# Shaping a minibinder against a DUF4365 protein

The target is a DUF4365 domain-containing protein from Cyanophyceae: MENKSCFHWIVRNNFDDADFWLVNKGSLKDLGNPVKQFQPYYTGLKCPVLILPEYGYYLCVYFQQIGVWRKYAIGATNYQSLRITDIRRIFNELSQQHSMQYNGGINVKITY

The starting design is a 71-residue minibinder: MKELAYLFLKEKDGSIEILKATEDEDGKVIVKNVTKLSPDKEVLVEKDGKQYVFDKKTGKKEDLEEYLRKQ

Predicted complex (target, then binder):
């Protein structure tokens, strides 16, 4: 059965039970892009109990769009990757700042 | 554009980024920063789903959409 933390994101490779996955290899423009299809080599994320998976997905869309992963990219200019330890560190930092709940749709419930 | 959600991301200094997720006609999700609340403020959600910006120093709350329109 899947593990779900009350406070922490679970970050693993080969994580078919994750809520969604991050592209962790390729061009800089694709790194960190969240996808909804499992691949063994993608880094999977499972949200804490208080964070809806859709919230986590939208957050990762935002991180990718604003270039969060750029400074963590390693490798050649035309082929780069993200280390799972860096991904885990960023999401552990979010856990220390208090989790925020997903509010779907216009004017729908929001919980800190 | 189809509005999907607001996201509220608390920063280390206590400020809150307000993000808005939308979906274009192709189904692509776009998330943008709308504004940033100072640490003196917070976001409240009441039972009926209504959303407010609460000012901790004055004790006043304002409808979220109205607050965002003024920004």
């Amino acid at each position: 059965m899947e593990n779900k933390s009350c406070f922490h994101w679970i970050v693993r490779n080969n994580f078919d039970d994750a809520d969604f996955w991050l592209v962790n290899k390729g061009s800089l423009k694709d790194l960190g892009n969240p996808v909804k299809q499992f691949q063994p080599y993608y880094t999977g994320l499972k949200c804490p109990v208080l964070i809806l998976p859709e919230y986590g997905y939208y957050l990762c869309v935002y991180f990718q769009q604003i270039g969060v992963w750029r400074k963590y990219a390693i490798g050649a200019t035309n082929y780069q990757s993200l280390r799972i330890t860096d991904i885990r560190r960023i999401f552990n930092e979010l856990s220390q700042q208090h989790s925020m709940q997903y509010n779907g749709g216009i004017n729908v419930k929001i919980t800190y | 554009m189809k509005e999907l959600a607001y996201l509220f991301l608390k920063e280390k200094d206590g400020s809150i980024e307000i993000l808005k997720a939308t979906e274009d006609e192709d189904g692509k999700v776009i998330v943008k920063n709308v504004t940033k609340l100072s640490p003196d403020k917070e976001v409240l959600v009441e039972k009926d789903g209504k959303q407010y910006v609460f000012d901790k120093k004055t004790g006043k709350k304002e409808d979220l959409e109205e607050y965002l329109r003024k920004q």

The site centers on a helical, tyrosine-rich target surface formed by Y55, Y58, L59, V61 and Y62, which the binder's first three strands cover with nonpolar side chains. The binder's backbone also hydrogen-bonds to target Y55 and Q65.

All structures and binding effects here are computed, not measured. Each mutant carries replacements in the parent, the best binder design so far.

## 1. E17Y and L19N

Binder E17 grazes target Y62, and L19 rests against it. What follows from E17Y with L19N?

The mutant is far less likely to bind, by the model, and has no reliable pose. Polar asparagine may cover the ring poorly, though either replacement could be responsible.

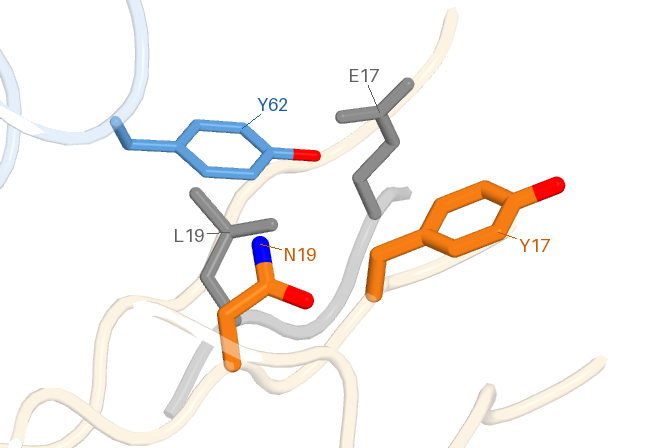
L19N and E17Y beside target Y62, with old side chains gray, new ones orange and target residues blue. Only one of the repeated predictions is pictured each time, with dashes for its possible hydrogen bonds; a bond that most other predictions lack is treated as absent in the text.

## 2. L4M and L7Q

Binder L4 lies against target Y58, while L7 spans target Y55, Y58 and L59. How do L4M and L7Q fare?

The pair is computed to be strongly unfavorable. No dependable pose emerges. Burying glutamine's amide in a hydrophobic patch is a plausible cause, but L4M may contribute.

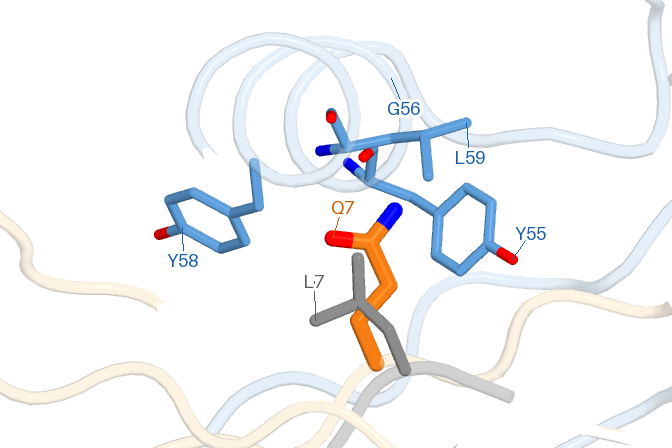
L7Q laid onto the parent's pose, near target Y55, Y58 and L59.

## 3. A5P

Binder A5, in the first strand, touches target Y58. What does A5P do?

It is far inferior by the score, and the binder cannot be placed with confidence. Proline lacks a backbone NH and restricts backbone angles, so it probably distorts this stretch of strand.

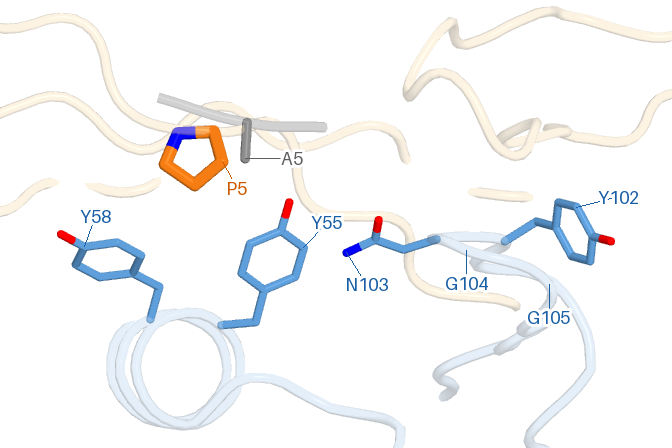
A5P with target Y55, Y58 and Y102 through G105.

## 4. E3D and E11D

Neither binder E3 nor E11 touches the target consistently. What if E3D and E11D shorten both?

Predicted binding is about unchanged. The pose moves, but neither aspartate finds a lasting partner, which may be why shortening matters little.

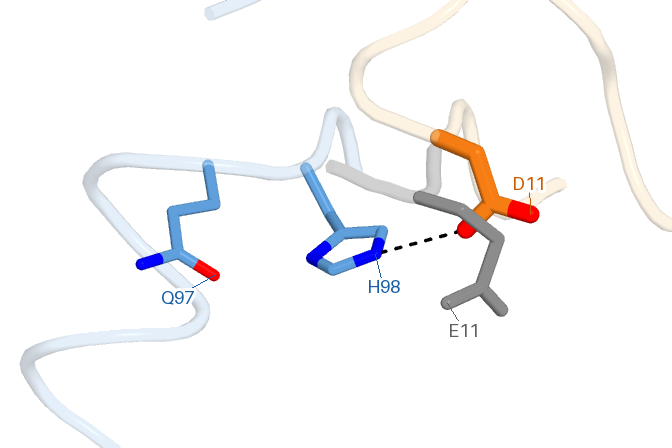
E11D with target Q97 and H98.

## 5. E3R

How does E3R, a charge reversal at the same unengaged binder position, compare?

The mutant is about level with the parent by the score. Arginine also forms no lasting contact, suggesting that charge here is unimportant.

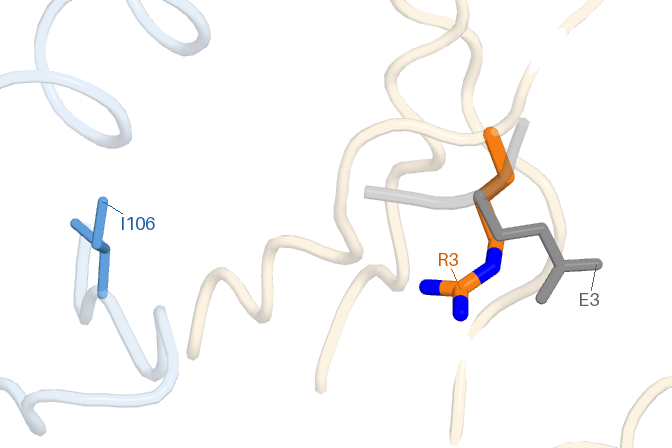
E3R with target I106.

## 6. L4I and K12E

Binder L4 meets target Y58, and K12, in a loop, leans on target Q97. What comes of L4I with K12E?

Binding is less likely, by the model. In a shifted pose, I4 still meets Y58, but E12 only brushes Q97. Either that reduced contact or isoleucine's different branching could account for the result.

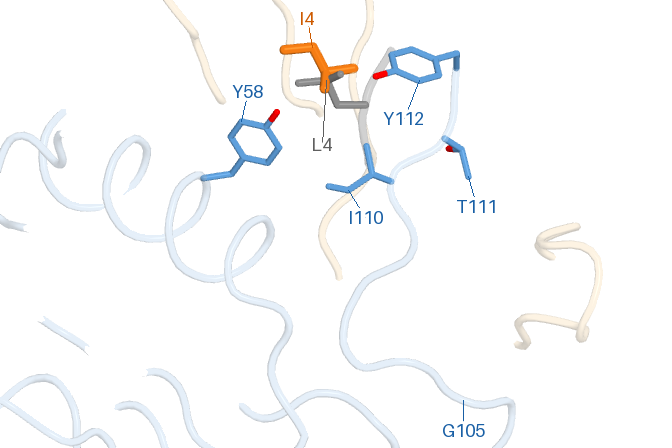
L4I with target Y58, G105 and I110 through Y112.

## 7. E17G and E65Q

Binder E17 only skims target Y62, and binder E65, in the helix, has no regular target partner. What is the effect of E17G with E65Q?

The pair is computed to be roughly neutral. Neither new residue engages the target, though the pose shifts and the backbone of binder V29 hydrogen-bonds to target Q65. Both glutamates appear dispensable in this parent.

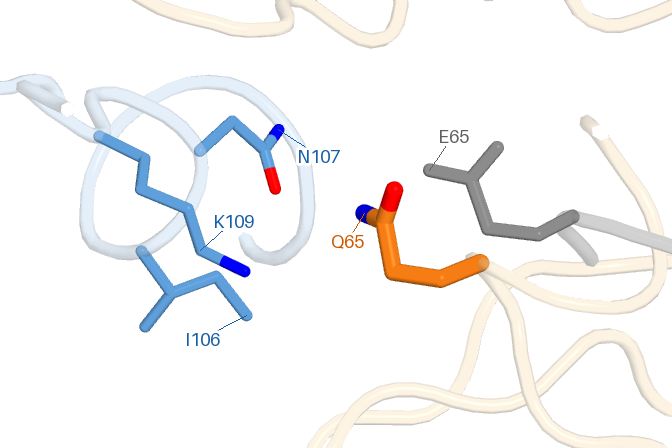
E65Q with target I106, N107 and K109.

## 8. E11Q and D26N

Binder E11 and loop residue D26 lack stable target contacts. What happens when E11Q and D26N turn both acids into amides?

The mutant is superior by the score and becomes the parent. The binder repositions, with Q11 just reaching target Q97 and N26 still unengaged. These contacts do not explain the gain.

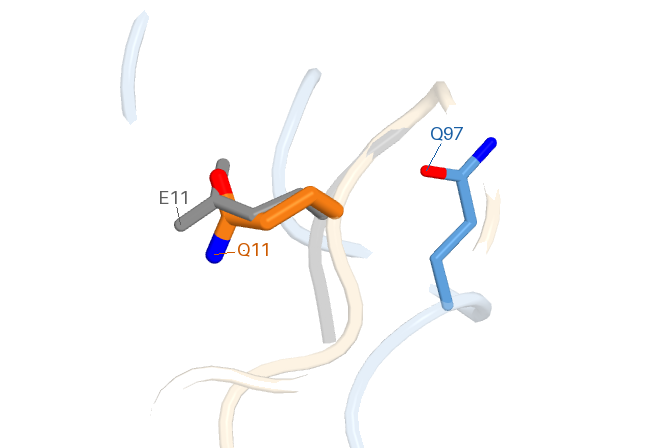
E11Q with target Q97.

## 9. A5S and V29I

Binder A5 contacts target Y58, and V29, in the third strand, covers target Y58 and V61. How do A5S and V29I perform?

Together they are computed to be unfavorable. The pose changes: S5 scarcely reaches Y58, and I29 contacts target Y57 and Y58, leaving V61. Serine's polarity or isoleucine's extra bulk may disturb a close nonpolar fit.

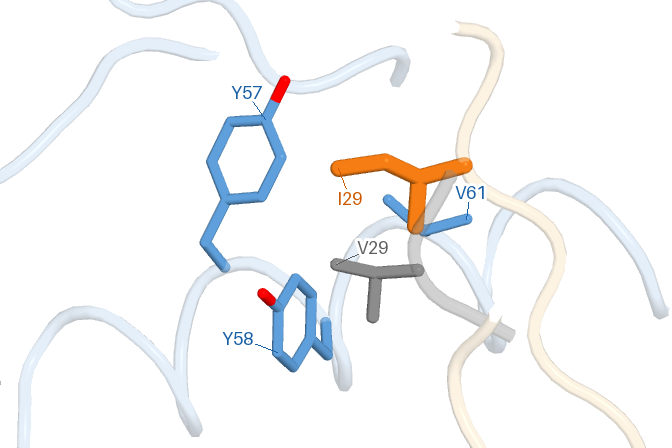
V29I with target Y57, Y58 and V61.

## 10. K10P and E65N

Binder K10, late in the first strand, brushes target Q97 and H98, while binder E65 remains unengaged. What do K10P and E65N bring?

This mutant is more likely to bind, by the model, and both replacements carry forward. In a shifted pose, P10 nestles against target H98 and Q101, while N65 finds no steady partner. Binder Y6 now meets target T111, and binder F8 gains contact with target K109 and a backbone hydrogen bond to target Y55. Proline may supply a compact surface and a useful bend, although it is not introduced alone.

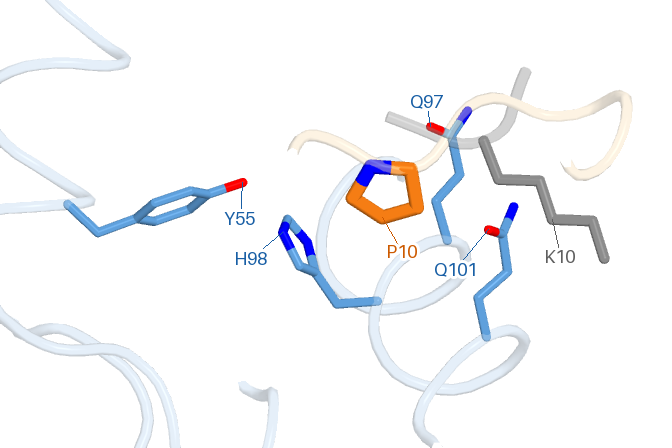
K10P with target Y55, Q97, H98 and Q101.

## 11. P10R and V29I

Binder P10 sits against target H98 and Q101. Binder V29 covers target Y58 and V61, with a backbone hydrogen bond to target Q65. What about P10R with V29I?

By the score, the mutant is inferior. The binder moves, R10 merely grazes target Q97, H98 and S99, and I29 again meets target Y57 and Y58. Binder A5 trades target I110 for Y55, binder Y6 leaves target T111, and binder F8 loses its bond to Y55. Either larger side chain could be displacing the strands.

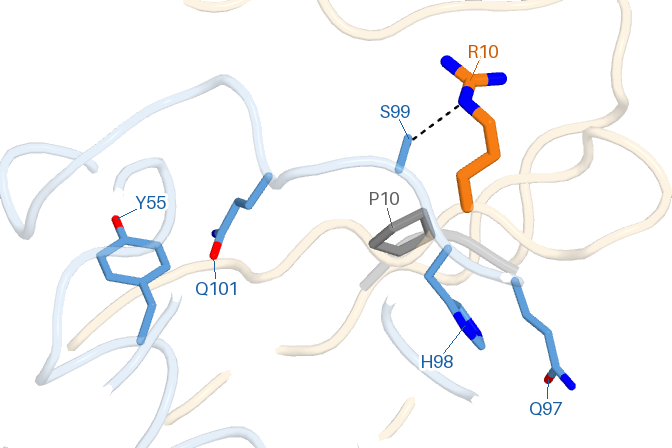
P10R with target Q97, H98, S99 and Q101.

## 12. F8L

Binder F8 lies along target K109 and bonds to target Y55 through its backbone. How does F8L compare?

Binding is about as likely as before, by the model. L8 keeps the backbone bond and contacts target N107, while binder Y6 leaves target T111 and binder Q51 loses a hydrogen bond to target K109. An aromatic ring alone seems to offer little advantage here.

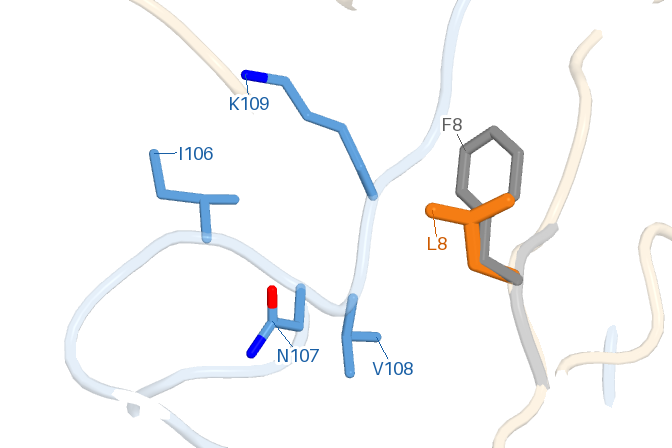
F8L with target I106 through K109.

## 13. N33Q

Binder N33, in the third strand, lightly touches target Y62. What does the longer amide of N33Q do?

It is computed to be about neutral. Q33 remains marginal at Y62, suggesting a peripheral position. Hydrogen bonds from the backbone of binder Q11 to target Q101 and from binder Q51 to target K109 disappear without evident cost.

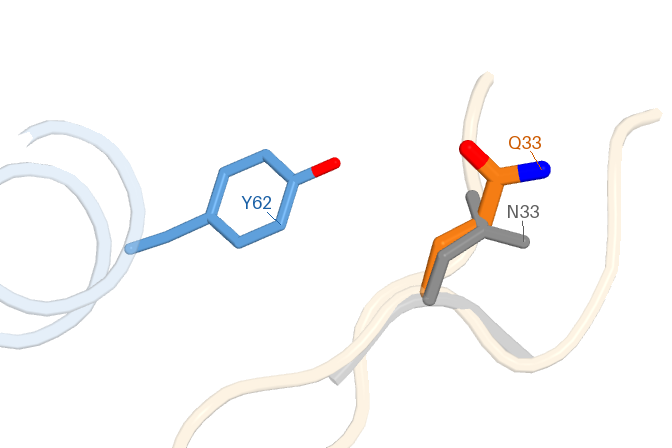
N33Q with target Y62.

## 14. I16Y and Q51I

Binder I16 has no persistent target contact, whereas Q51, in the fifth strand, hydrogen-bonds to target K109. Where do I16Y and Q51I lead?

The mutant is less likely to bind, by the model. Y16 hydrogen-bonds to the backbone of target Q101 and I51 meets target V108, but binder Y6 and F8 lose their contacts with target T111 and K109, respectively. The new contacts may not repay the losses along that target strand.

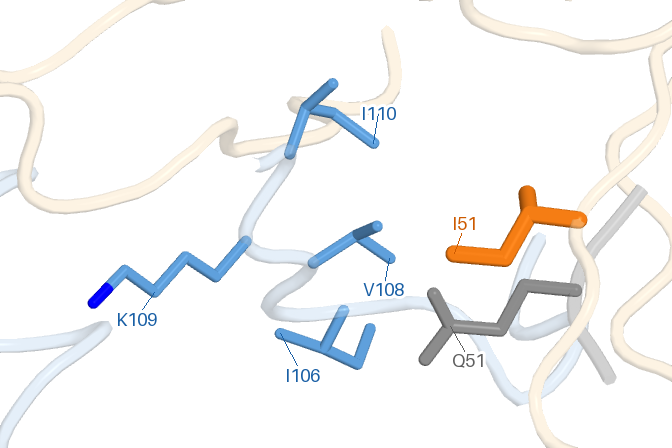
Q51I with target I106, V108, K109 and I110.

## 15. P10R

Binder P10 rests on target H98 and Q101. What does P10R do alone?

It is computed to be unfavorable. R10 reaches target Y102 in an altered pose, and binder A5, Y6 and F8 part from target I110, T111 and K109, respectively. Proline probably helps align the first strand with the target's terminal strand.

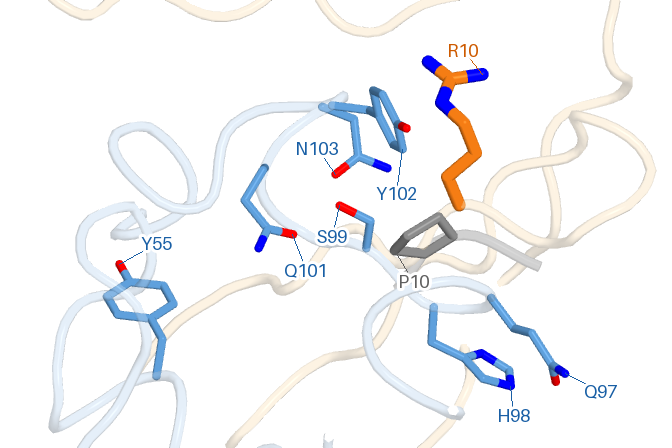
P10R with target H98, Q101, Y102 and nearby residues.

## 16. V31S

Binder V31 fits among target Y58, V61 and Y62, with a backbone hydrogen bond to target Q65. How does V31S fare?

Binding becomes far less likely, by the model, and no trustworthy pose remains. Serine has the same backbone groups, so the likelier cause is a small polar side chain leaving this hydrophobic patch poorly filled.

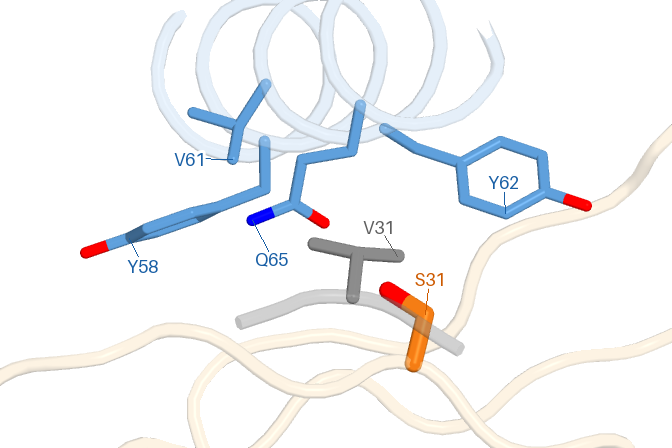
V31S with target Y58, V61, Y62 and Q65.

## 17. F8Y

Binder F8 contacts target K109, and its backbone bonds to target Y55. What happens when F8Y adds a hydroxyl?

Superior by the score, this mutant becomes the parent. Y8 retains both contacts, pairs backbone to backbone with K109, and both touches and hydrogen-bonds to target T111, where binder Y6 loses its packing. Since leucine roughly matches phenylalanine, the hydroxyl's bonding ability plausibly makes the difference.

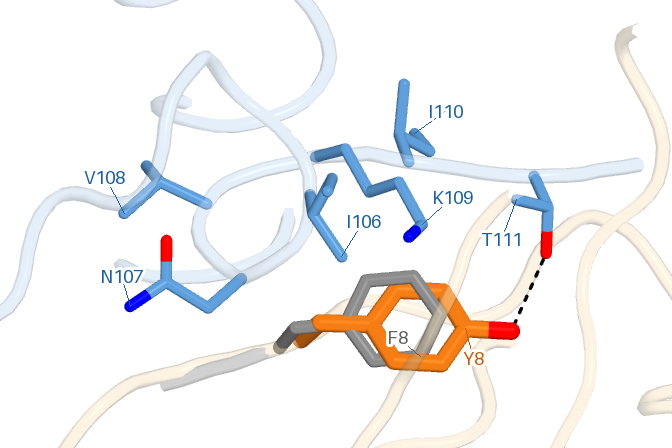
F8Y with target I106 through T111.

## 18. E17G

In this parent, binder E17 lies against target Y62 and hydrogen-bonds to it. What does E17G do here?

The mutant is inferior by the score. Glycine loses both interactions, although binder N33 now rests on Y62. The contrast with mutant 7, which also carries E65Q, suggests that E17 matters once it is positioned to engage the tyrosine.

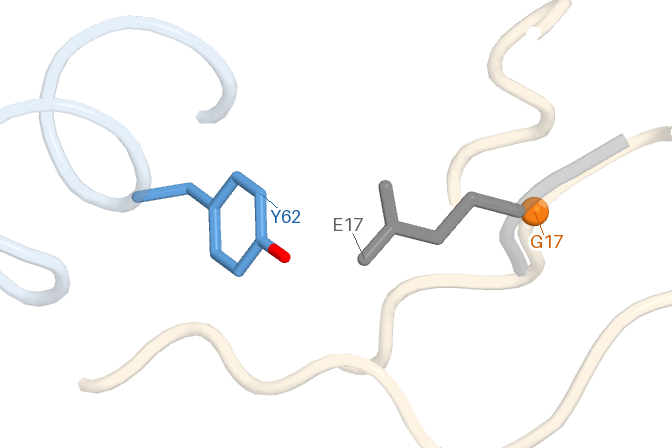
E17G with target Y62.

## What this target wants

The best design is mutant 17, which carries F8Y, K10P, E11Q, D26N and E65N. It has a confidently predicted interface and is far more likely to bind than the start, by the model.

Its sequence is: MKELAYLYLPQKDGSIEILKATEDENGKVIVKNVTKLSPDKEVLVEKDGKQYVFDKKTGKKEDLNEYLRKQ

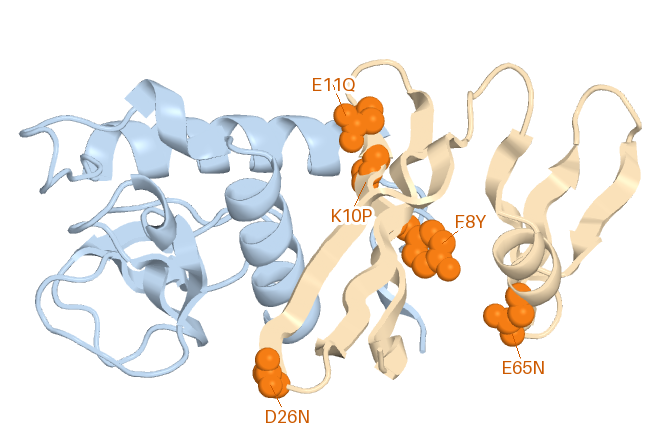
The final complex, with the target pale blue, the binder pale orange and side chains that differ from the start as orange spheres.

The predictions favor nonpolar cover over target Y55, Y58, L59, V61 and Y62. The binder supplies it with leucines at 4, 7, 9 and 19, alanines at 5 and 21, and valines at 29 and 31. The evidence is most direct for V31.

Around that core, they favor binder P10 against target H98 and Q101, and binder E17 hydrogen-bonded to target Y62. They also favor tyrosine at binder position 8, within a first strand that pairs with the backbone of target K109 and T111. Amides at binder 11 and 26 are favored as a pair, for unclear reasons, while positions 3 and 33 tolerate the replacements tried.

In the binder, the predictions argue against serine at 31, proline at 5, arginine at 10 and removing E17 once it engages the target. Polar residues at 5, 7 or 19 and extra bulk at 29 also look risky, though that evidence comes only from paired replacements.